The target is a TF-B3 domain-containing protein from Saliceae: MAEFEKILRETDTKKRLSVPIRFLRSLPPFKGSHAVTFEATDEKGKAWTFQCSIRKTGQYPKPVLTRGWVAFVKSKKLHVGDTVRFIKRKNRATAAISYKVRAEKAIKIFGAPFGHARI

The starting binder is a nanobody, numbered sequentially along its chain: QWQLVESGGGLVQAGGSLRLSCTASGFDISDGATGWYRQTAGNEREWVAFIIGFHLILYADSVEGRFTISRDNAKNTVYLQMNSLKPEDTAVYYCAAIDDTDDGDDDEMYWGQGTPVTVSS

This is the structural model for those sequences.
């Protein structure tokens, strides 16, 4: 099961990824900071470095992925309606924590979403 | 059903201290985001302090260094210790909790009924 899965909205493709507050528990400790950096590997084994930070503007403090996210969107050519998943893994032998990121493109028929394909 | 009940408001002189309490029922405050807002007449509610999960605490700039948020998980209660109070801290203080959605969009806010705080000069 993914730690977090989201169908992308406009802001997610242009600026930053809004993430659920519960996702913060899957990340390394913030250690007195309002931001944390983590590395996730994609389906081809490429490593991506993301920063999760707390956006203080707006109605309530909101966790977002900022650094690294737009580059990932561009590389995977993600658009509104595409899906992203984040997965946390623990190596049984070493107890090391690793993260995986997976993107799926929406498949459309006559301009309407039909399903998703992995990329 | 989620409920939040505030207490501890009142009248206090400038430079004084007050401790607000918020007891939650219907959910476990240790798992989510819980905090305090305040509202002055004619203005929107503004957030003051938040606890997110078990280790992330945030303050608005206007109260940092004077206010301390804490919680007692056994009592399912969040506290706001307000020190060095100023007349501009006069407001109705609300406890709030965020019902976090799975995708991080369209989270819902749950509110207590509010507890008035008046800081006299």
């Amino acid at each position: 099961m993914a730690e977090f899965e989201k169908i992308l909205r406009e802001t997610d493709t242009k600026k930053r990824l809004s993430v659920p507050i519960r996702f913060l528990r899957s990340l390394p400790p913030f250690k007195g900071s309002h931001a944390v950096t983590f590395e996730a590997t994609d389906e081809k084994g490429k490593a991506w470095t993301f920063q999760c930070s707390i956006r203080k503007t707006g109605q309530y403090p909101k966790p977002v992925l900022t650094r690294g996210w737009v580059a990932f969107v561009k590389s995977k050519k993600l658009h509104v309606g595409d899906t992203v998943r984040f997965i946390k893994r623990k190596n049984r032998a070493t107890a090391a924590i690793s993260y995986k990121v997976r993107a799926e493109k929406a498949i459309k028929i006559f301009g309407a979403p039909f399903g998703h394909a992995r990329i | 059903q989620w409920q939040l009940v505030e207490s501890g408001g009142g009248l206090v002189q400038a430079g004084g201290s007050l401790r607000l309490s918020c007891t939650a029922s219907g959910f476990d405050i240790s798992d989510g985001a819980t905090g305090w807002y305040r509202q002055t007449a004619g203005n929107e509610r503004e957030w003051v302090a938040f606890i997110i999960g078990f280790h992330l605490i945030l303050y608005a700039d206007s109260v940092e260094g004077r206010f301390t948020i804490s919680r007692d998980n056994a009592k399912n209660t969040v506290y706001l210790q307000m020190n060095s109070l100023k007349p501009e801290d006069t407001a109705v203080y609300y406890c709030a909790a965020i019902d976090d959605t799975d995708d991080g969009d369209d989270d819902e806010m749950y509110w207590g009924q509010g507890t008035p705080v008046t800081v006299s000069s």

All structures and outcomes here are computed predictions, and none has been tested experimentally.

The first variant, D107A in CDR3, strengthens the modelled interaction. Asp107 hydrogen-bonds to target Tyr60 and forms a salt bridge with target Lys62. Alanine gives up both but still rests against the tyrosine, so those polar contacts may not repay the cost of stripping water from a carboxylate. This variant becomes the parent, the design on which further changes are made.

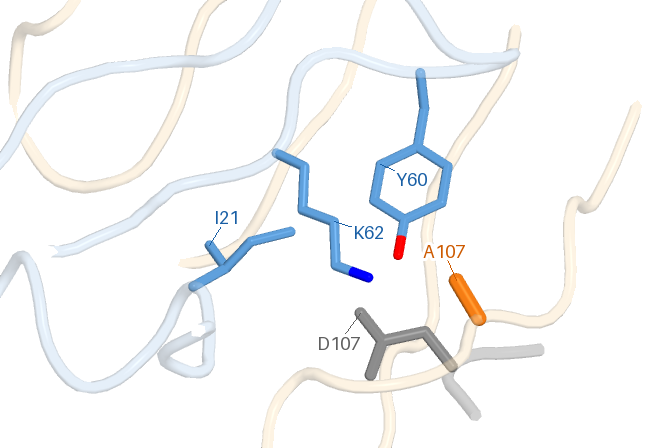
D107A beside target Ile21, Tyr60 and Lys62, with the old side chain gray, the new one orange and target residues blue. Throughout, dashed lines are the polar contacts of just the one model drawn; only those that persist from model to model count as bonds in the text.

D31N, in CDR1, leaves the modelled interaction about the same. The salt bridge to target Arg25 gives way to simple packing against it, suggesting that the charge adds little. The parent stays.

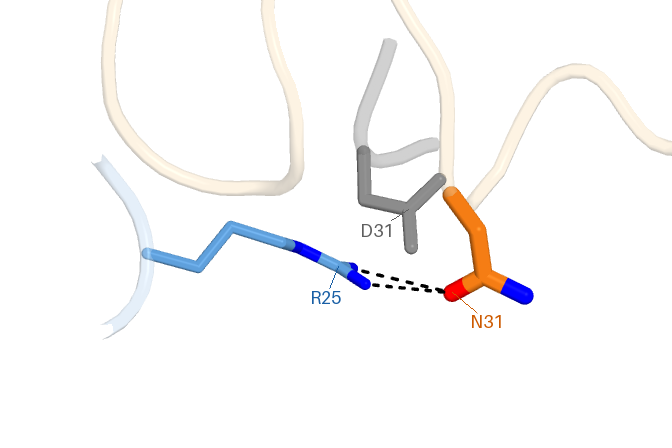
D31N beside target Arg25.

With D100E in CDR3, the predicted strength again holds level. Both acids lie against target Pro20 and Ile21 and hydrogen-bond to the Ile21 backbone. The longer glutamate also bonds to target Tyr60 and Lys62, without net benefit, and is not kept.

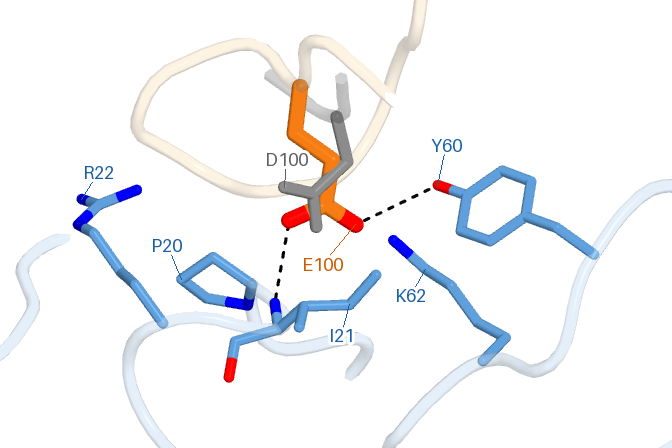
D100E with target Pro20, Ile21, Tyr60 and Lys62.

I52Y+D103P+A107G weakens the modelled interaction and is dropped. In CDR2, Tyr52 keeps isoleucine's contacts with target Ile21, Leu24 and Pro61 and adds a hydrogen bond to the Pro61 backbone. Pro103 largely loses touch with target Lys6, while Gly107 trades packing against target Tyr60 for a backbone hydrogen bond. Lost packing or altered loop flexibility could be responsible, but the changes cannot be separated.

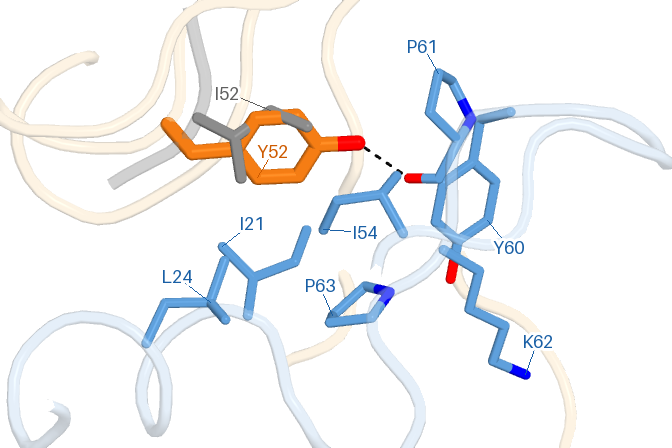
I52Y among target Ile21, Leu24 and Pro61.

The modelled interaction also gets weaker with F50M+L58W, both in CDR2. Met50 meets target Pro61 as phenylalanine does. Trp58 keeps target His34 and Ile54 but loses Pro61, and binder Leu56 comes away from Ile54. The indole may be too bulky here, though methionine could share the blame.

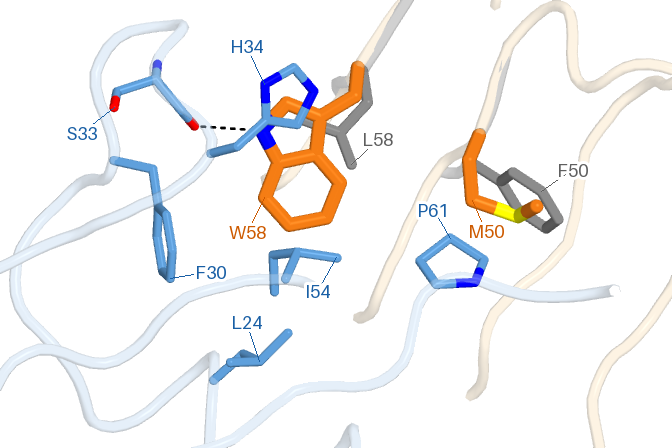
F50M+L58W near target His34, Ile54 and Pro61, with the old binder superposed on the new pose.

F54V+L56V makes no appreciable difference to the modelled interaction. Binder Phe54 only grazes target Arg25, so valine has little to lose there. Val56 keeps target Phe30 and exchanges Ile54 for Leu24, apparently an even trade of hydrophobic neighbours. The parent stands.

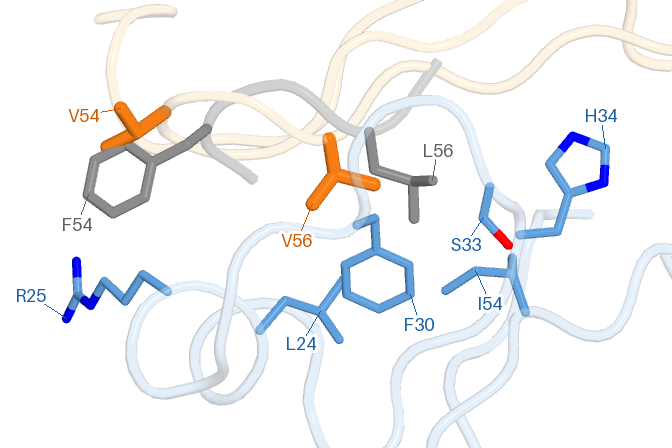
F54V+L56V with target Leu24, Arg25, Phe30 and Ile54.

F54Q+I98S gives a weaker modelled interaction. Gln54 has no lasting contact, and Ser98 in CDR3 loses isoleucine's packing against target Ile21 and Tyr60. Binder Ala33 and Leu58 also part from target Ile21 and Pro61, respectively. Since position 54 hardly engages the target, the missing hydrophobic side chain at 98 is the likelier cause.

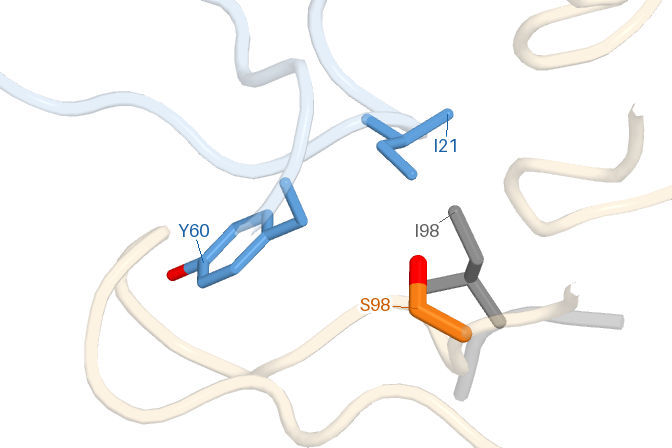
I98S facing target Ile21 and Tyr60.

After G104Y in CDR3, the modelled interaction is about as strong as before. Glycine merely skims the surface, whereas tyrosine lies against target Lys6, Val19 and Pro20 and hydrogen-bonds to Arg22. The contacts do not explain why this brings no gain, and glycine stays.

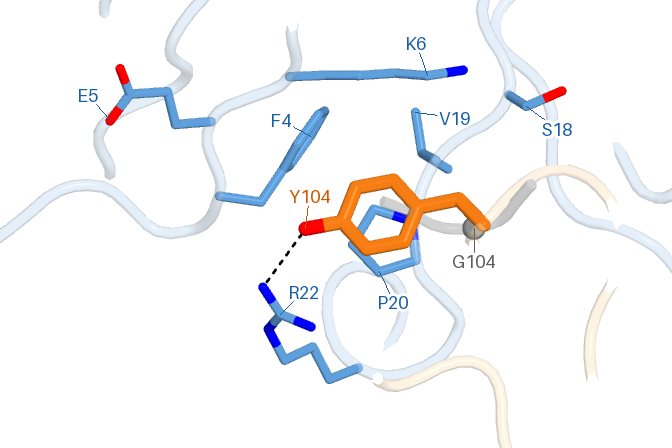
G104Y with target Lys6, Val19, Pro20 and Arg22.

L58H+G104Y makes the modelled interaction far weaker. Tyr104 occupies much the same site as when introduced alone, which points to His58, at least in this pairing. Histidine hydrogen-bonds to target His34 and touches Ile54 and Lys56, but loses leucine's contact with target Pro61, as tryptophan does. A polar ring seems a poor substitute for an aliphatic side chain on this patch.

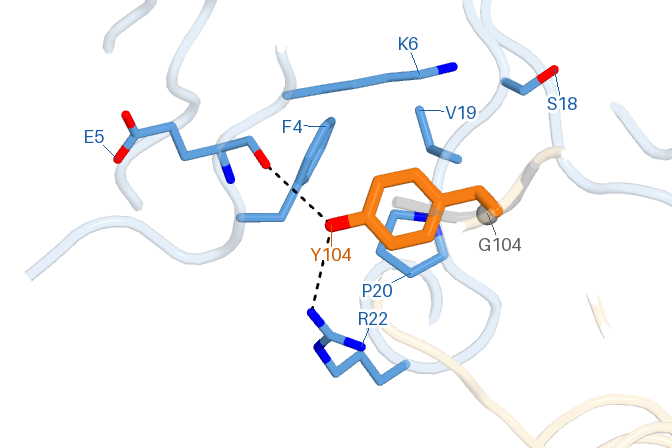
G104Y, as part of L58H+G104Y, with target Phe4, Glu5, Lys6 and Arg22.

With G32I+L56S+I98M, the modelled interaction weakens. Ile32 finds no stable partner, and Ser56 gives up leucine's packing against target Phe30 and Ile54. Met98 keeps target Ile21 and Tyr60 and extends to Pro61, which binder Leu58 no longer touches. Either the polar residue at 56 or this repacking could account for the loss. The parent still carries only D107A.

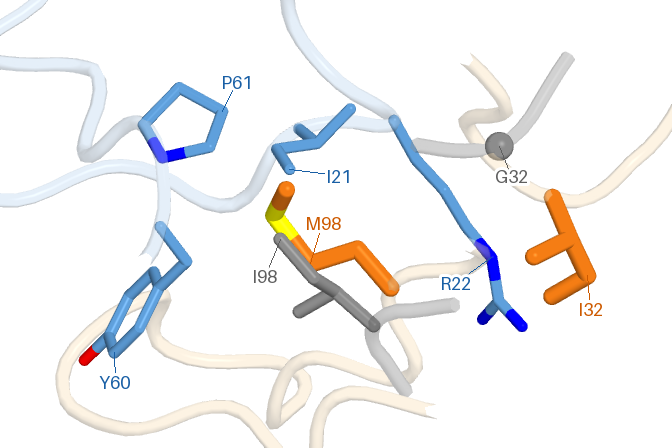
G32I and I98M near target Ile21, Tyr60 and Pro61.

I52F+L58V+I98V makes the modelled interaction stronger and becomes the parent. Each position keeps its target partners: Ile21, Leu24 and Pro61 for Phe52; His34, Ile54 and Pro61 for Val58; Ile21 and Tyr60 for Val98. Elsewhere, binder Gly104 gains a backbone hydrogen bond to target Lys62, and Asp106 a salt bridge to target Arg9. A larger ring with smaller aliphatic neighbours plausibly fits the same hydrophobic surface better, though no single change can take the credit.

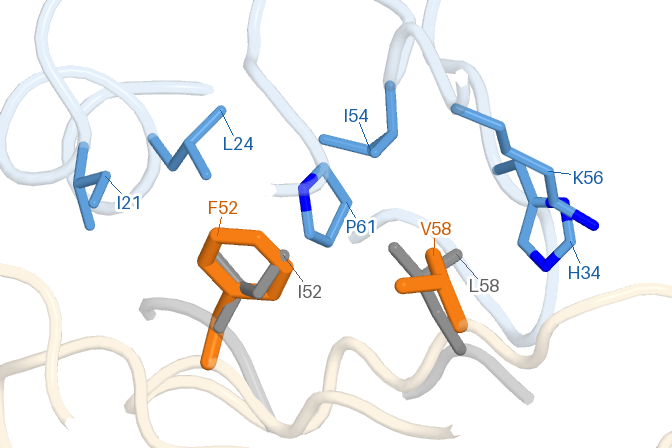
I52F and L58V against target Ile21, Leu24, His34, Ile54 and Pro61.

The modelled interaction gains strength with I57T+D105Y. Binder Asp105 forms salt bridges with target Lys6 and Arg9 but sits close to the like charge of target Asp12. Tyrosine instead hydrogen-bonds to Asp12 and packs against it, Arg9 and Ser18. Relief of that repulsion is an attractive explanation, but Thr57 also makes a backbone hydrogen bond to target His34, which isoleucine only brushes. Both changes are carried forward.

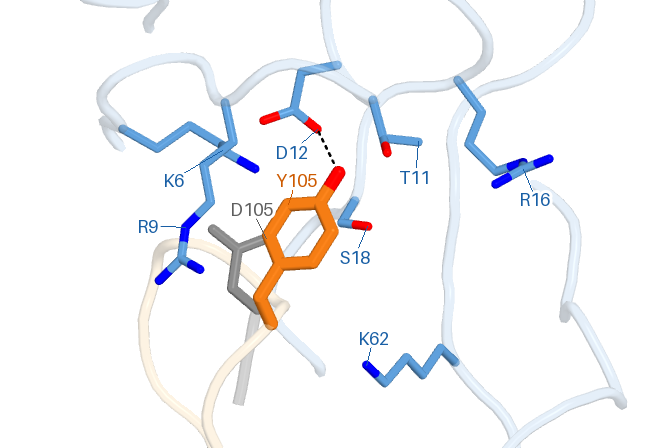
D105Y among target Lys6, Arg9, Asp12 and Ser18.

D100A weakens the modelled interaction, so aspartate stays. Alanine still touches target Ile21 but loses the hydrogen bond to its backbone and the packing against target Pro20. Glutamate preserves both and is tolerated in the earlier parent, suggesting that these contacts matter more than exact side-chain length.

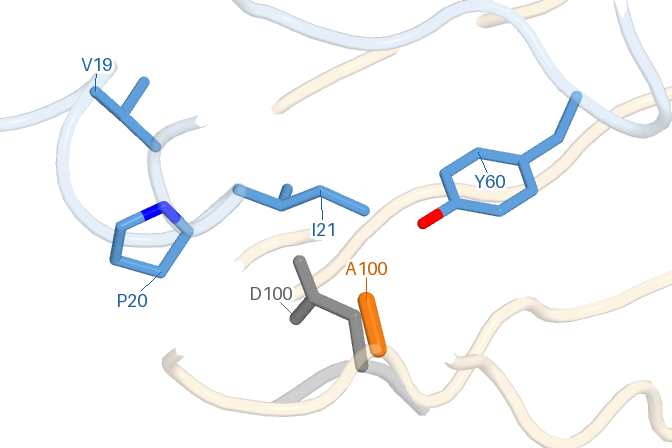
D100A beside target Pro20 and Ile21.

S30D+D31N+T101S leaves the predicted strength essentially unchanged and is not kept. Asn31 loses the salt bridge to target Arg25, while position 30, previously out of contact, hydrogen-bonds to that arginine through its backbone. Ser101, like threonine, scarcely reaches target Pro20.

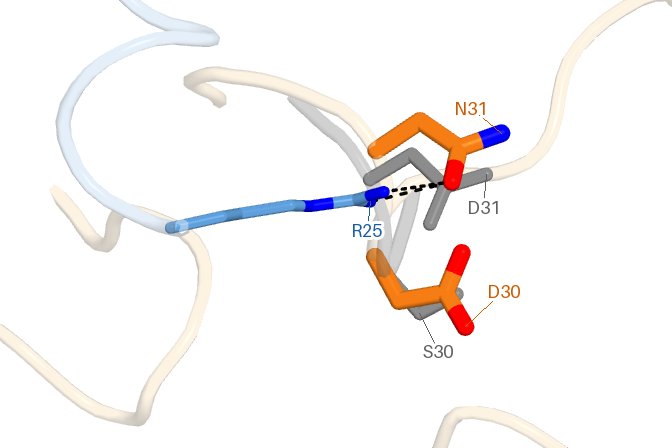
S30D and D31N, from S30D+D31N+T101S, near target Arg25.

S30D+D31N on its own also matches the parent in modelled strength. This time Asp30 makes no lasting contact and the salt bridge to target Arg25 is still absent, so that bridge appears dispensable even without a replacement bond to the arginine.

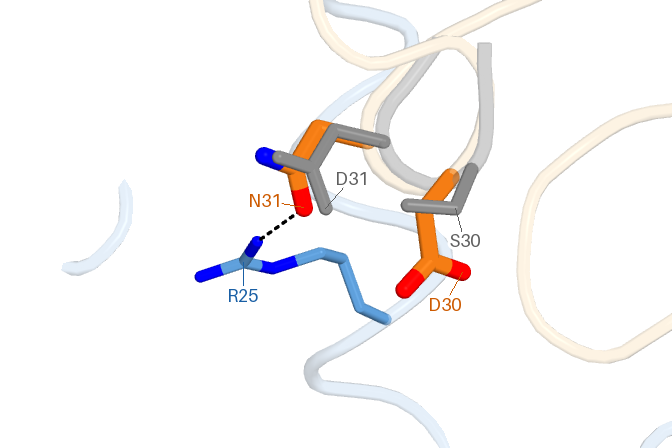
S30D+D31N beside target Arg25.

With D31N+G32Y+H55D, the modelled interaction is neither stronger nor weaker. Asn31 again gives up the salt bridge, position 32 goes from brushing target Ile21 to brushing Arg25, and position 55 has no stable contact before or after. These binder positions seem peripheral, and the parent is retained.

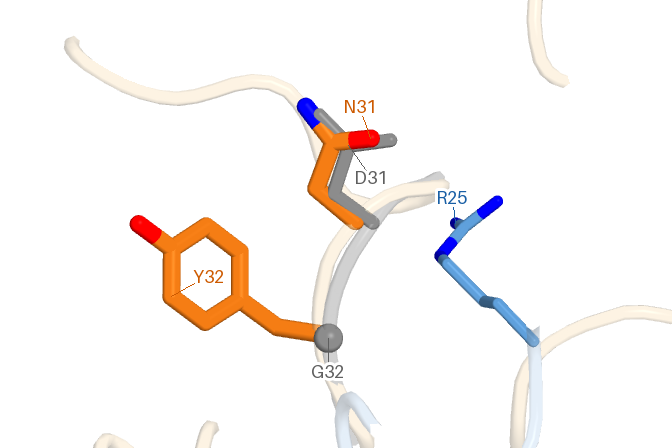
D31N and G32Y near target Arg25.

The best design is I52F+I57T+L58V+I98V+D105Y+A107 with alanine replacing the original Asp107. Its interface is confidently predicted, and its modelled interaction is far stronger than that of the starting nanobody.

Its sequence is: QWQLVESGGGLVQAGGSLRLSCTASGFDISDGATGWYRQTAGNEREWVAFIFGFHLTVYADSVEGRFTISRDNAKNTVYLQMNSLKPEDTAVYYCAAVDDTDDGYDAEMYWGQGTPVTVSS

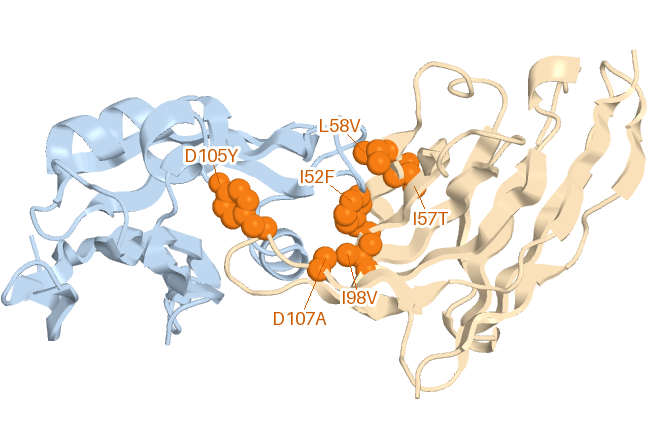
The final complex, with the target pale blue, the binder pale orange and side chains that differ from the start as orange spheres.

The predictions favor a binder that covers target Ile21, Leu24, Phe30, Ile54, Tyr60 and Pro61 with well-fitted hydrophobic side chains. Here that means phenylalanines at binder positions 50 and 52, leucine at 56, compact valines at 58 and 98, and alanine in preference to aspartate at 107. Framework Tyr37 and Trp47 flank this patch with hydrogen bonds to the target backbone, though neither is varied.

Around that core, the predictions favor an acid at binder position 100 to bond with the backbone of target Ile21. They also favor the combination of Thr57, next to target His34, and a neutral hydrogen-bonding ring at 105, next to target Asp12.

The changes to avoid are alanine at 100 and, judging from combined variants, a bulky or polar ring at 58 and serine at 56 or 98. Every variant that separates binder position 58 from target Pro61 is predicted to be weaker. Extra contacts from Glu100 or Tyr104, and charge pairing with target Arg25, bring little predicted benefit.